User: My target is phthalate 4,5-dioxygenase from Actinomycetes, possibly just one domain of it. How does the starting 76-residue minibinder sit on it?

Target: MTLTQRIVLEHLDRVAEDVLSLTLRGARGPLARWEPGAHIDLSLPNWLTRQYSLCGDPADREHYRIAVRHERLSRGGSDYIHRYLKAGRELDISLPRNNFPLVPAREYLFLAGGIGITAVVPMLRAAHERGTPARLVYVGRSTATMPFVEQLRSSYGDSVTIVDTEREQRPDLGLLSAGLGPSAVVYCCGPASMIAAAESVFDPGQLHTERFRPARRTFAPNTAFTAVCARSGREVQVPVDESLLDALNHAGLPVPSGCREGVCGSCVLTVLEGEPEHRDEIGADRSQVAACVSRSRSPRLVLDL

Starting binder: VSEERLERLKLILRMIILFFDFTRNFREAMLEPGEDEWEDERTEESREELERAFREDYRERSARIRRKAREYLEDR

This is the structural model for those sequences.
Amino acid sequence: MTLTQRIVLEHLDRVAEDVLSLTLRGARGPLARWEPGAHIDLSLPNWLTRQYSLCGDPADREHYRIAVRHERLSRGGSDYIHRYLKAGRELDISLPRNNFPLVPAREYLFLAGGIGITAVVPMLRAAHERGTPARLVYVGRSTATMPFVEQLRSSYGDSVTIVDTEREQRPDLGLLSAGLGPSAVVYCCGPASMIAAAESVFDPGQLHTERFRPARRTFAPNTAFTAVCARSGREVQVPVDESLLDALNHAGLPVPSGCREGVCGSCVLTVLEGEPEHRDEIGADRSQVAACVSRSRSPRLVLDL
Amino acid sequence: VSEERLERLKLILRMIILFFDFTRNFREAMLEPGEDEWEDERTEESREELERAFREDYRERSARIRRKAREYLEDR
């Protein structure tokens, strides 16, 4: 039972050279409450679903705000949004999910790279509203490509350091770490190389990171299995060279998809019997399987499909 | 042709355009020197890993386009 919310795309605003900010108004009344670090799945008209961090004001029950970078190697999501999505369109979104919660702390350091700023914006707002000392170091290629710079400087002043790597060196994370109290909490959201740099410097007990792409993992060779679809009465063979998702869709049992990298949750199915082989990053338990990447350790996997 | 059916055709055509542009953009990106940037999701991932991700995405998108086109033609 996956609950959705109907929204009207109220505004699309260019907030940086390759970035659109989308304002989503609840079409059926107030939107579900959310906390900093939450994201939603956006269902696009081209049958894709994409995950975006909520970067607006959590107190605003009528609107969500997300920001979408136009990826050079778009897999059809960001490219569709930038080229074809227009204000006035009605779309479905998920309820908010929060895999990157802002925990209580006496001091925060926020590190944002590129579009990773979207997860950090509401965290910095919350820290400021609580009177908790917080700093933001926001790194981007140039201020022309960095959304929210004016807003951040206007709202938070000297607590925000903008690093334009066309003009400046990357920040020295070692110096930031040395200046940090032992009870401080660090949040890093950005490209994998920035996250890796943060992981090499900060104590793991202080550091929280968010990845939109799964870490590279090596899995055992694929084995074939049978997907037993209890509700439809169908049995679908899943060969070694085909994902569970593709096999089900090819058999006429449609399963939605989004990222296809095991992070968005759009392809999660309920497992009634069998032993899933989890390859996802969403923390699926034995009762779930992410059809796009996960497989089965048992010869048969019984699905509620 | 109804307005609903025309909208479905437009969506299919847009998916095709985006798919061809993706394929071209990937080919061009593989010809350029890579750079490590903290503002970009591109990283030091191996060429093999990037090519695998492309092949999986290519297969999935082409299959979706074919399926949607078939459904459109059969649902007259």

Advisor: All structures and binding outcomes here are computed rather than measured. The binder's first helix lays Leu11, Met15 and Leu18 across a patch containing target Trp47, Tyr80 and Tyr84, then brings Phe22 against target Leu73. In the following loop, binder Trp38 sits among target residues including Val139, Leu173 and Met194. The second helix touches target Arg75 and Trp47. This design is the baseline until an edit improves on it.

User: In the first round, is Leu11Phe going to bind the target worse?

Advisor: Yes, it is predicted to bind worse, so leucine stays. Binder Leu11 rests against target Pro45, Trp47 and Tyr80, whereas the variant cannot be placed reliably. A rigid aromatic ring may be too bulky for that spot.

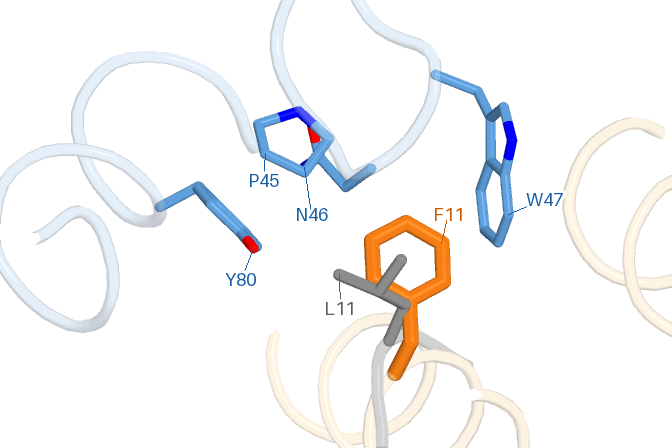
Leu11Phe beside target Pro45, Trp47 and Tyr80, with the old side chain gray, the new one orange and target residues blue. Throughout, dashed lines are the polar contacts of just the one model drawn; the text follows the consensus of the predictions, so the two can differ.

User: What is the impact of Glu37Asp on binding strength?

Advisor: Predicted strength is essentially unaffected, and the edit is not kept. In the binder loop, Glu37 only grazes target Arg141, Arg170, Pro191 and Ser193. The shorter aspartate forms a salt bridge with Arg141, but without a clear net benefit.

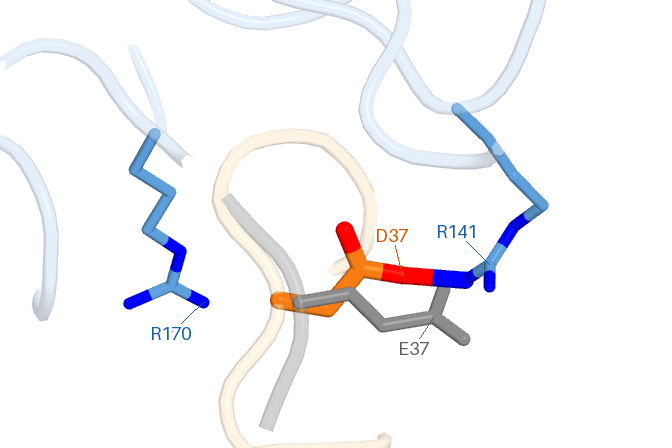
Glu37Asp with target Arg141 and Arg170.

User: Would Asp36Asn count as affinity maturation?

Advisor: No, it erodes predicted affinity, so the baseline stands. Binder Asp36, in the loop, pairs with target Arg170 and hydrogen-bonds to Ser193. The variant has no dependable pose. Asparagine is similar in size but neutral, which suggests the negative charge matters.

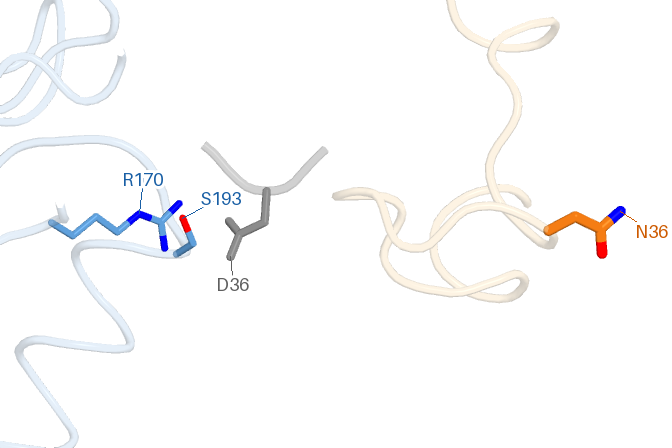
Asp36Asn with target Arg170 and Ser193.

User: Describe how Trp38Asp binds compared with the baseline.

Advisor: It is expected to bind more weakly and is dropped. The binder's tryptophan nestles against target Val139, Arg170, Pro171, Leu173, Ser193, Met194 and Ala197. With aspartate, no convincing arrangement emerges. A small charged group probably cannot fill this largely nonpolar pocket, and is costly to remove from water.

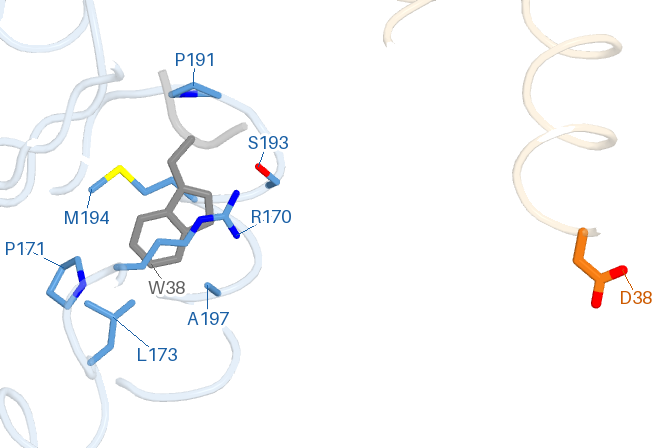
Trp38Asp with target residues including Arg170, Leu173 and Met194.

User: Is the Glu45Trp version a better binder than the baseline?

Advisor: No, the predictions put them on par, so glutamate remains. Binder loop residue Glu45 has no consistent partner, and tryptophan only brushes target Arg216. Elsewhere, binder Glu41 reaches target Arg213 and binder Glu44 bonds to the target's Ser193 backbone. Those gains may be offset as binder Arg14 leaves target Tyr80 and binder Arg24 nears the similarly charged target Arg83.

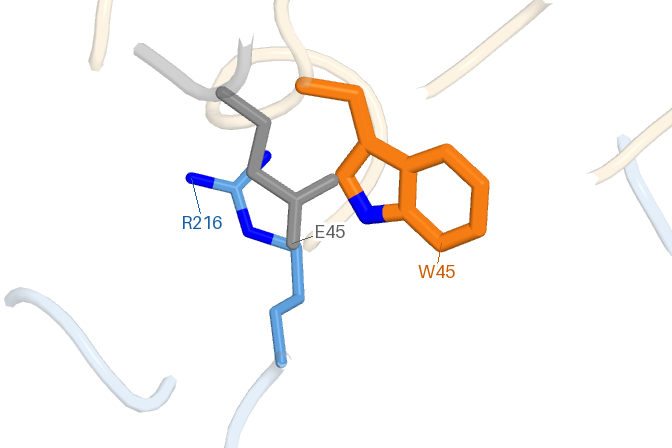
Glu45Trp with target Arg216.

User: Will Ile17Val bind worse?

Advisor: No, about equally in the predictions, and the baseline is unchanged. Ile17, on the binder's first helix, only skims target Arg83 and Tyr84, so trimming a carbon may cost little. The variant's placement is uncertain, however, which leaves that explanation tentative.

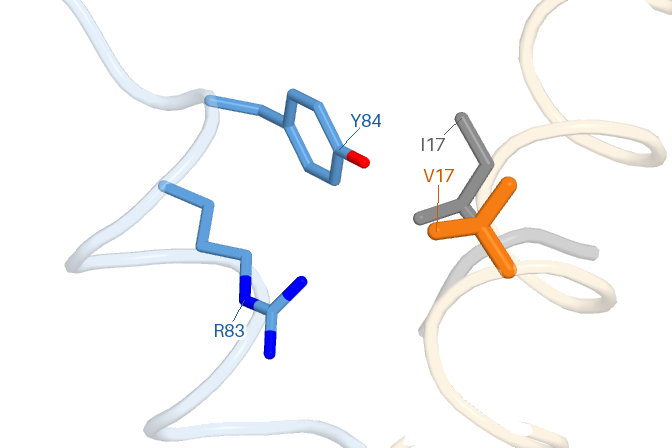
Ile17Val with target Arg83 and Tyr84.

User: What does Phe22Leu do to binding strength?

Advisor: Computed binding strength decreases, so phenylalanine stays. Its ring extends from the binder's first helix onto target Leu73, while the leucine variant finds no trustworthy pose. Both side chains are hydrophobic, so the ring's size or flat shape seems to count.

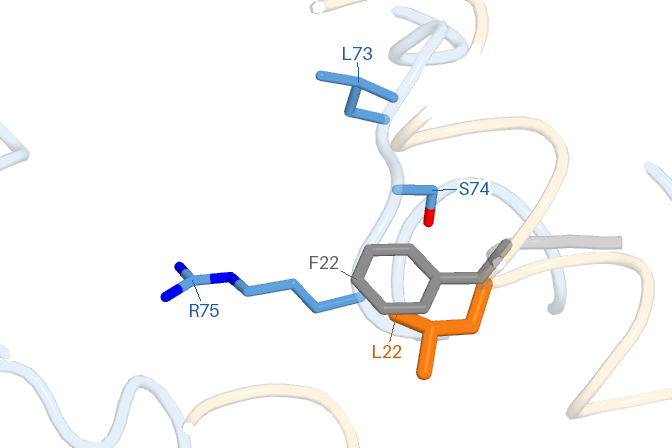
Phe22Leu with target Leu73, Ser74 and Arg75.

User: Would Asp21Gln be an affinity-maturing edit?

Advisor: No, modelled affinity falls, and the edit is set aside. Asp21, on the binder's first helix, forms a salt bridge with target Arg83. Neutral glutamine cannot supply that charge pairing, a plausible cause, although the variant's own contacts are too uncertain to read.

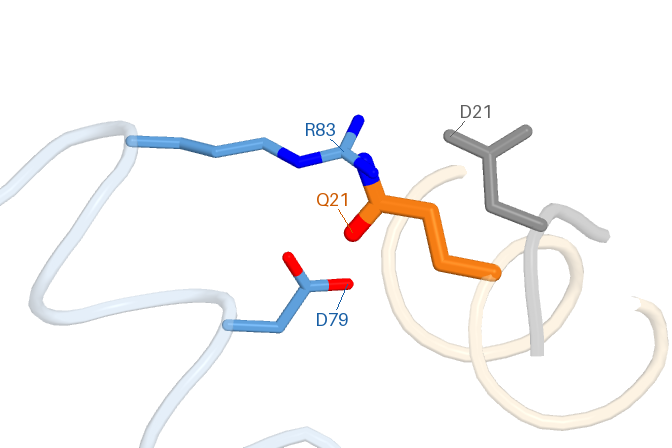
Asp21Gln with target Asp79 and Arg83.

User: How does Glu35Ile bind relative to the baseline?

Advisor: It is predicted to bind more tightly and becomes the new baseline. Neither side chain at this binder loop position holds a steady contact with the target, so direct contacts don't explain the gain. Binder Glu41 newly meets target Phe212, which may reflect a shift in the loop.

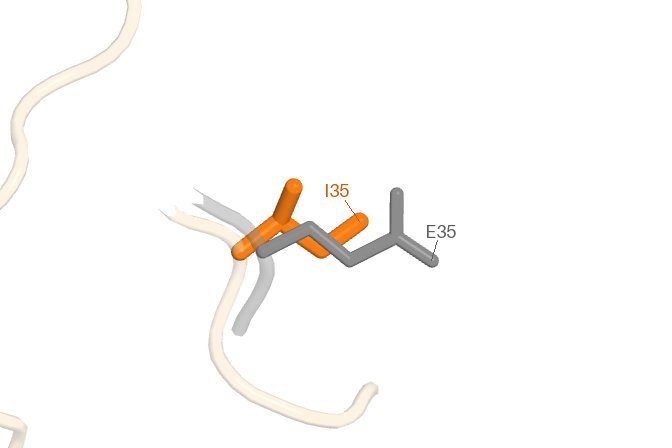
Glu35Ile, with no target residue near enough to draw.

User: Does adding Glu39Gly make a better binder?

Advisor: Yes, it is the better binder by prediction, and Glu35Ile+Glu39Gly goes forward. Binder Glu39 lies against target Val139, Gly140, Arg141 and Thr165, hydrogen-bonding to the threonine, whereas glycine makes only glancing contact.

Around it, binder Ile35 now reaches target Arg141, and binder Glu32 and Pro33 make backbone hydrogen bonds to target Arg72. Glu32 gives up its salt bridge to that arginine, and the contact with target Phe212 disappears. Glycine's flexibility may let the loop settle in a way that outweighs the losses.

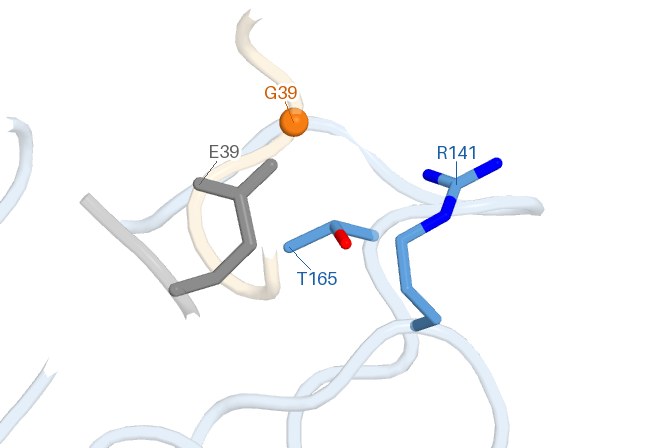
Glu39Gly with target Arg141 and Thr165.

User: Is Gly34Leu going to bind worse?

Advisor: Yes, far worse according to the prediction, so glycine is retained. Binder Gly34 hardly touches target Arg72, yet the leucine variant has no reliable placement. Lost contact alone explains little. The loop may need a bend that glycine allows, or lack room for a side chain.

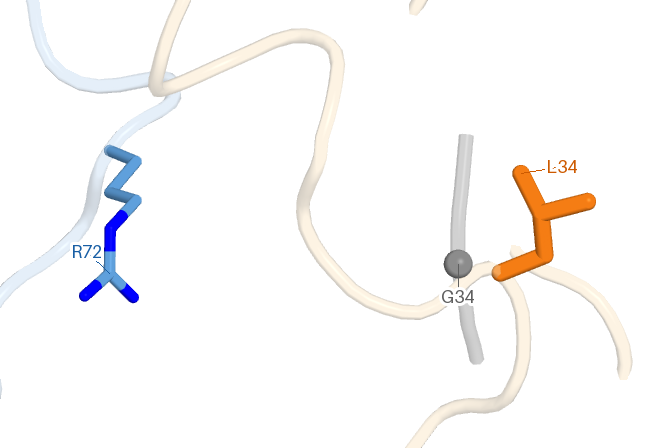
Gly34Leu with target Arg72.

User: Identify the effect of Glu56Ala on binding strength.

Advisor: Expected strength is about the same, and the edit is not adopted. Neither residue at this position on the binder's second helix engages the target consistently. Binder Glu60 picks up a salt bridge with target Arg75, with no evident overall advantage.

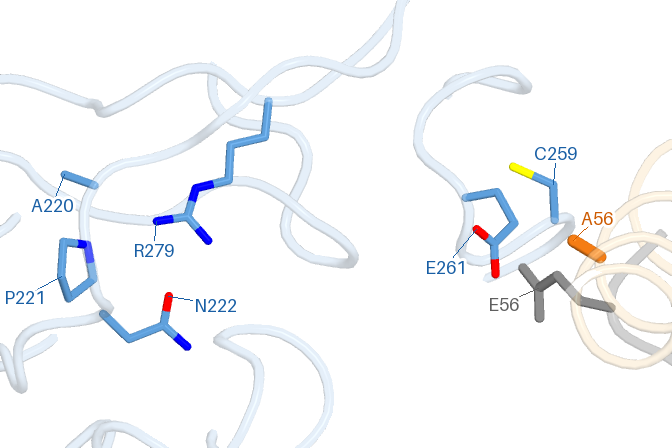
Glu56Ala with target residues including Asn222, Glu261 and Arg279.

User: Would Glu60Gln mature affinity?

Advisor: Yes, predicted affinity rises, making the baseline Glu35Ile+Glu39Gly+Glu60Gln. Glu60, on the binder's second helix, lacks a stable partner, while glutamine's neutral amide hydrogen-bonds to target Arg75. Binder Glu45 also gains a salt bridge with target Arg72 and contact with target Leu73.

Against that, binder Pro33 loses its backbone bond to target Arg72, and binder Arg24 approaches the positive target Arg83. The benefit may come from the wider adjustment as much as from the new hydrogen bond.

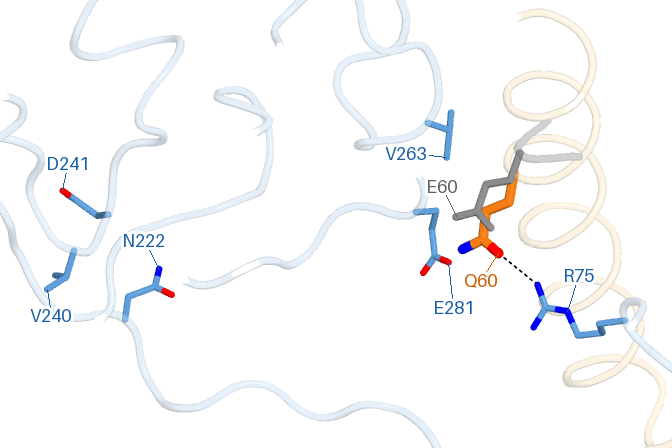
Glu60Gln with target residues including Arg75, Val263 and Glu281.

User: Describe how Glu56Lys binds compared with that baseline.

Advisor: It is modelled to bind more weakly, so glutamate stays. In the current baseline, binder Glu56 forms a salt bridge with target Arg75. Lysine finds no lasting contact, and binder Glu45 loses its hold on target Arg72 and Leu73. A positive charge probably suits this arginine-rich surface poorly. Alanine's neutral result comes from an earlier baseline without that bridge.

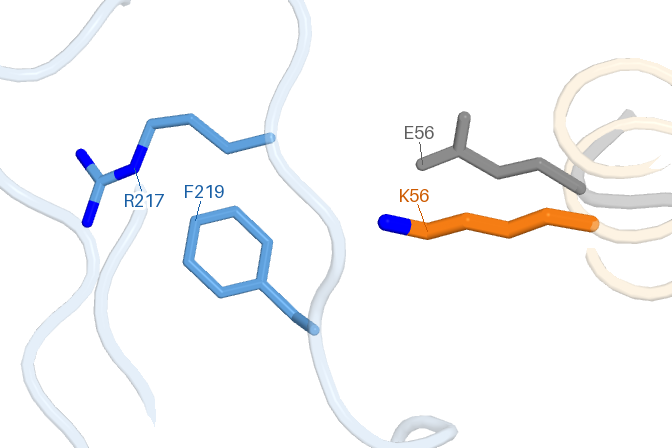
Glu56Lys with target Arg217 and Phe219.

User: Is the Leu11Asn version a better binder than the baseline?

Advisor: Yes, it is predicted to be far better, and the edit is carried forward. Like leucine, binder Asn11 fits against target Pro45, Trp47 and Tyr80, but it adds hydrogen bonds to the Pro45 backbone and to Tyr80. Binder Arg8 also settles onto target Trp47. Given phenylalanine's poorer result, this site seems to favor a compact side chain that can satisfy polar groups among the rings.

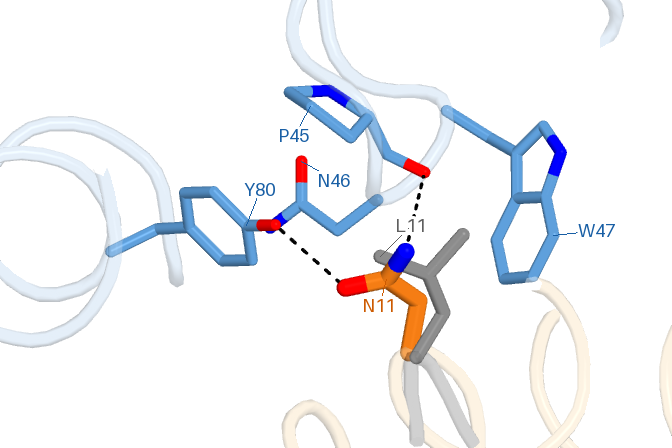
Leu11Asn with target Pro45, Trp47 and Tyr80.

User: How does Phe22Met affect binding strength?

Advisor: Predicted strength decreases, and the baseline holds. Binder Phe22 now lies against target Leu73 and Arg75, while methionine keeps no steady contact. Binder Asn11 loses its bond to the target's Pro45 backbone, binder Glu56 loses its bridge to target Arg75, and binder Arg14 nears the like-charged target Arg89.

New contacts from binder Phe26 to target Leu73 and binder Arg61 to the target's Ser74 backbone apparently cannot compensate. As with leucine, a nonaromatic chain seems a poor substitute for the ring.

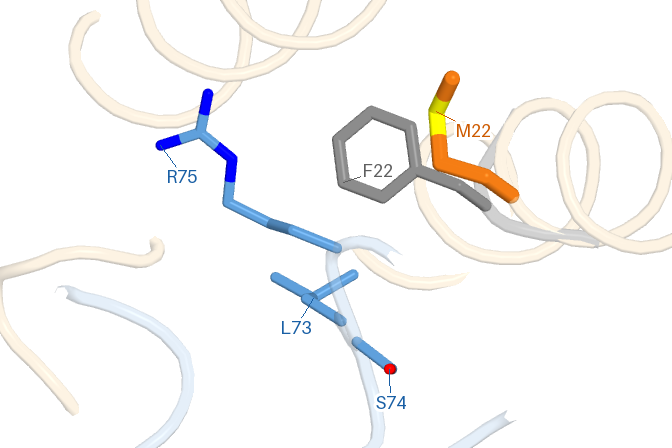
Phe22Met with target Leu73, Ser74 and Arg75.

User: Which design comes out best overall?

Advisor: Leu11Asn+Glu35Ile+Glu39Gly+Glu60Gln, which is predicted to bind far better than the start and has a confidently modelled interface.

Final binder: VSEERLERLKNILRMIILFFDFTRNFREAMLEPGIDEWGDERTEESREELERAFREDYRQRSARIRRKAREYLEDR

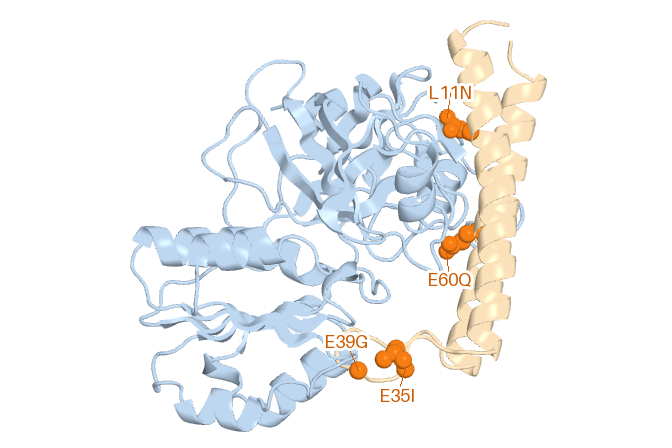
The final complex, with the target pale blue, the binder pale orange and side chains that differ from the start as orange spheres.

User: What does this target want from a binder?

Advisor: On the binder's first helix, the predictions favor a compact hydrogen-bonding amide at position 11, a negative charge at 21 facing target Arg83, and an aromatic ring at 22 against target Leu73 and Arg75. Binder Met15 and Leu18 provide nonpolar contact, though no round tests them.

In the binder loop, they favor Trp38 in its largely nonpolar pocket, glycine at 34 and 39, and isoleucine at 35. Aspartate is preferred to asparagine at 36, although in the final model binder Asp40 supplies the bridge to target Arg170.

On the second helix, they favor glutamate over lysine at 56, facing target Arg75 and Arg216, and glutamine at 60. That glutamine ends up against target Glu281, so its value may not rest on one hydrogen bond.

The predictions argue against aromatic bulk at binder position 11, a large side chain at 34, removing the rings at 22 or 38, neutralizing 21 or 36, and reversing the charge at 56.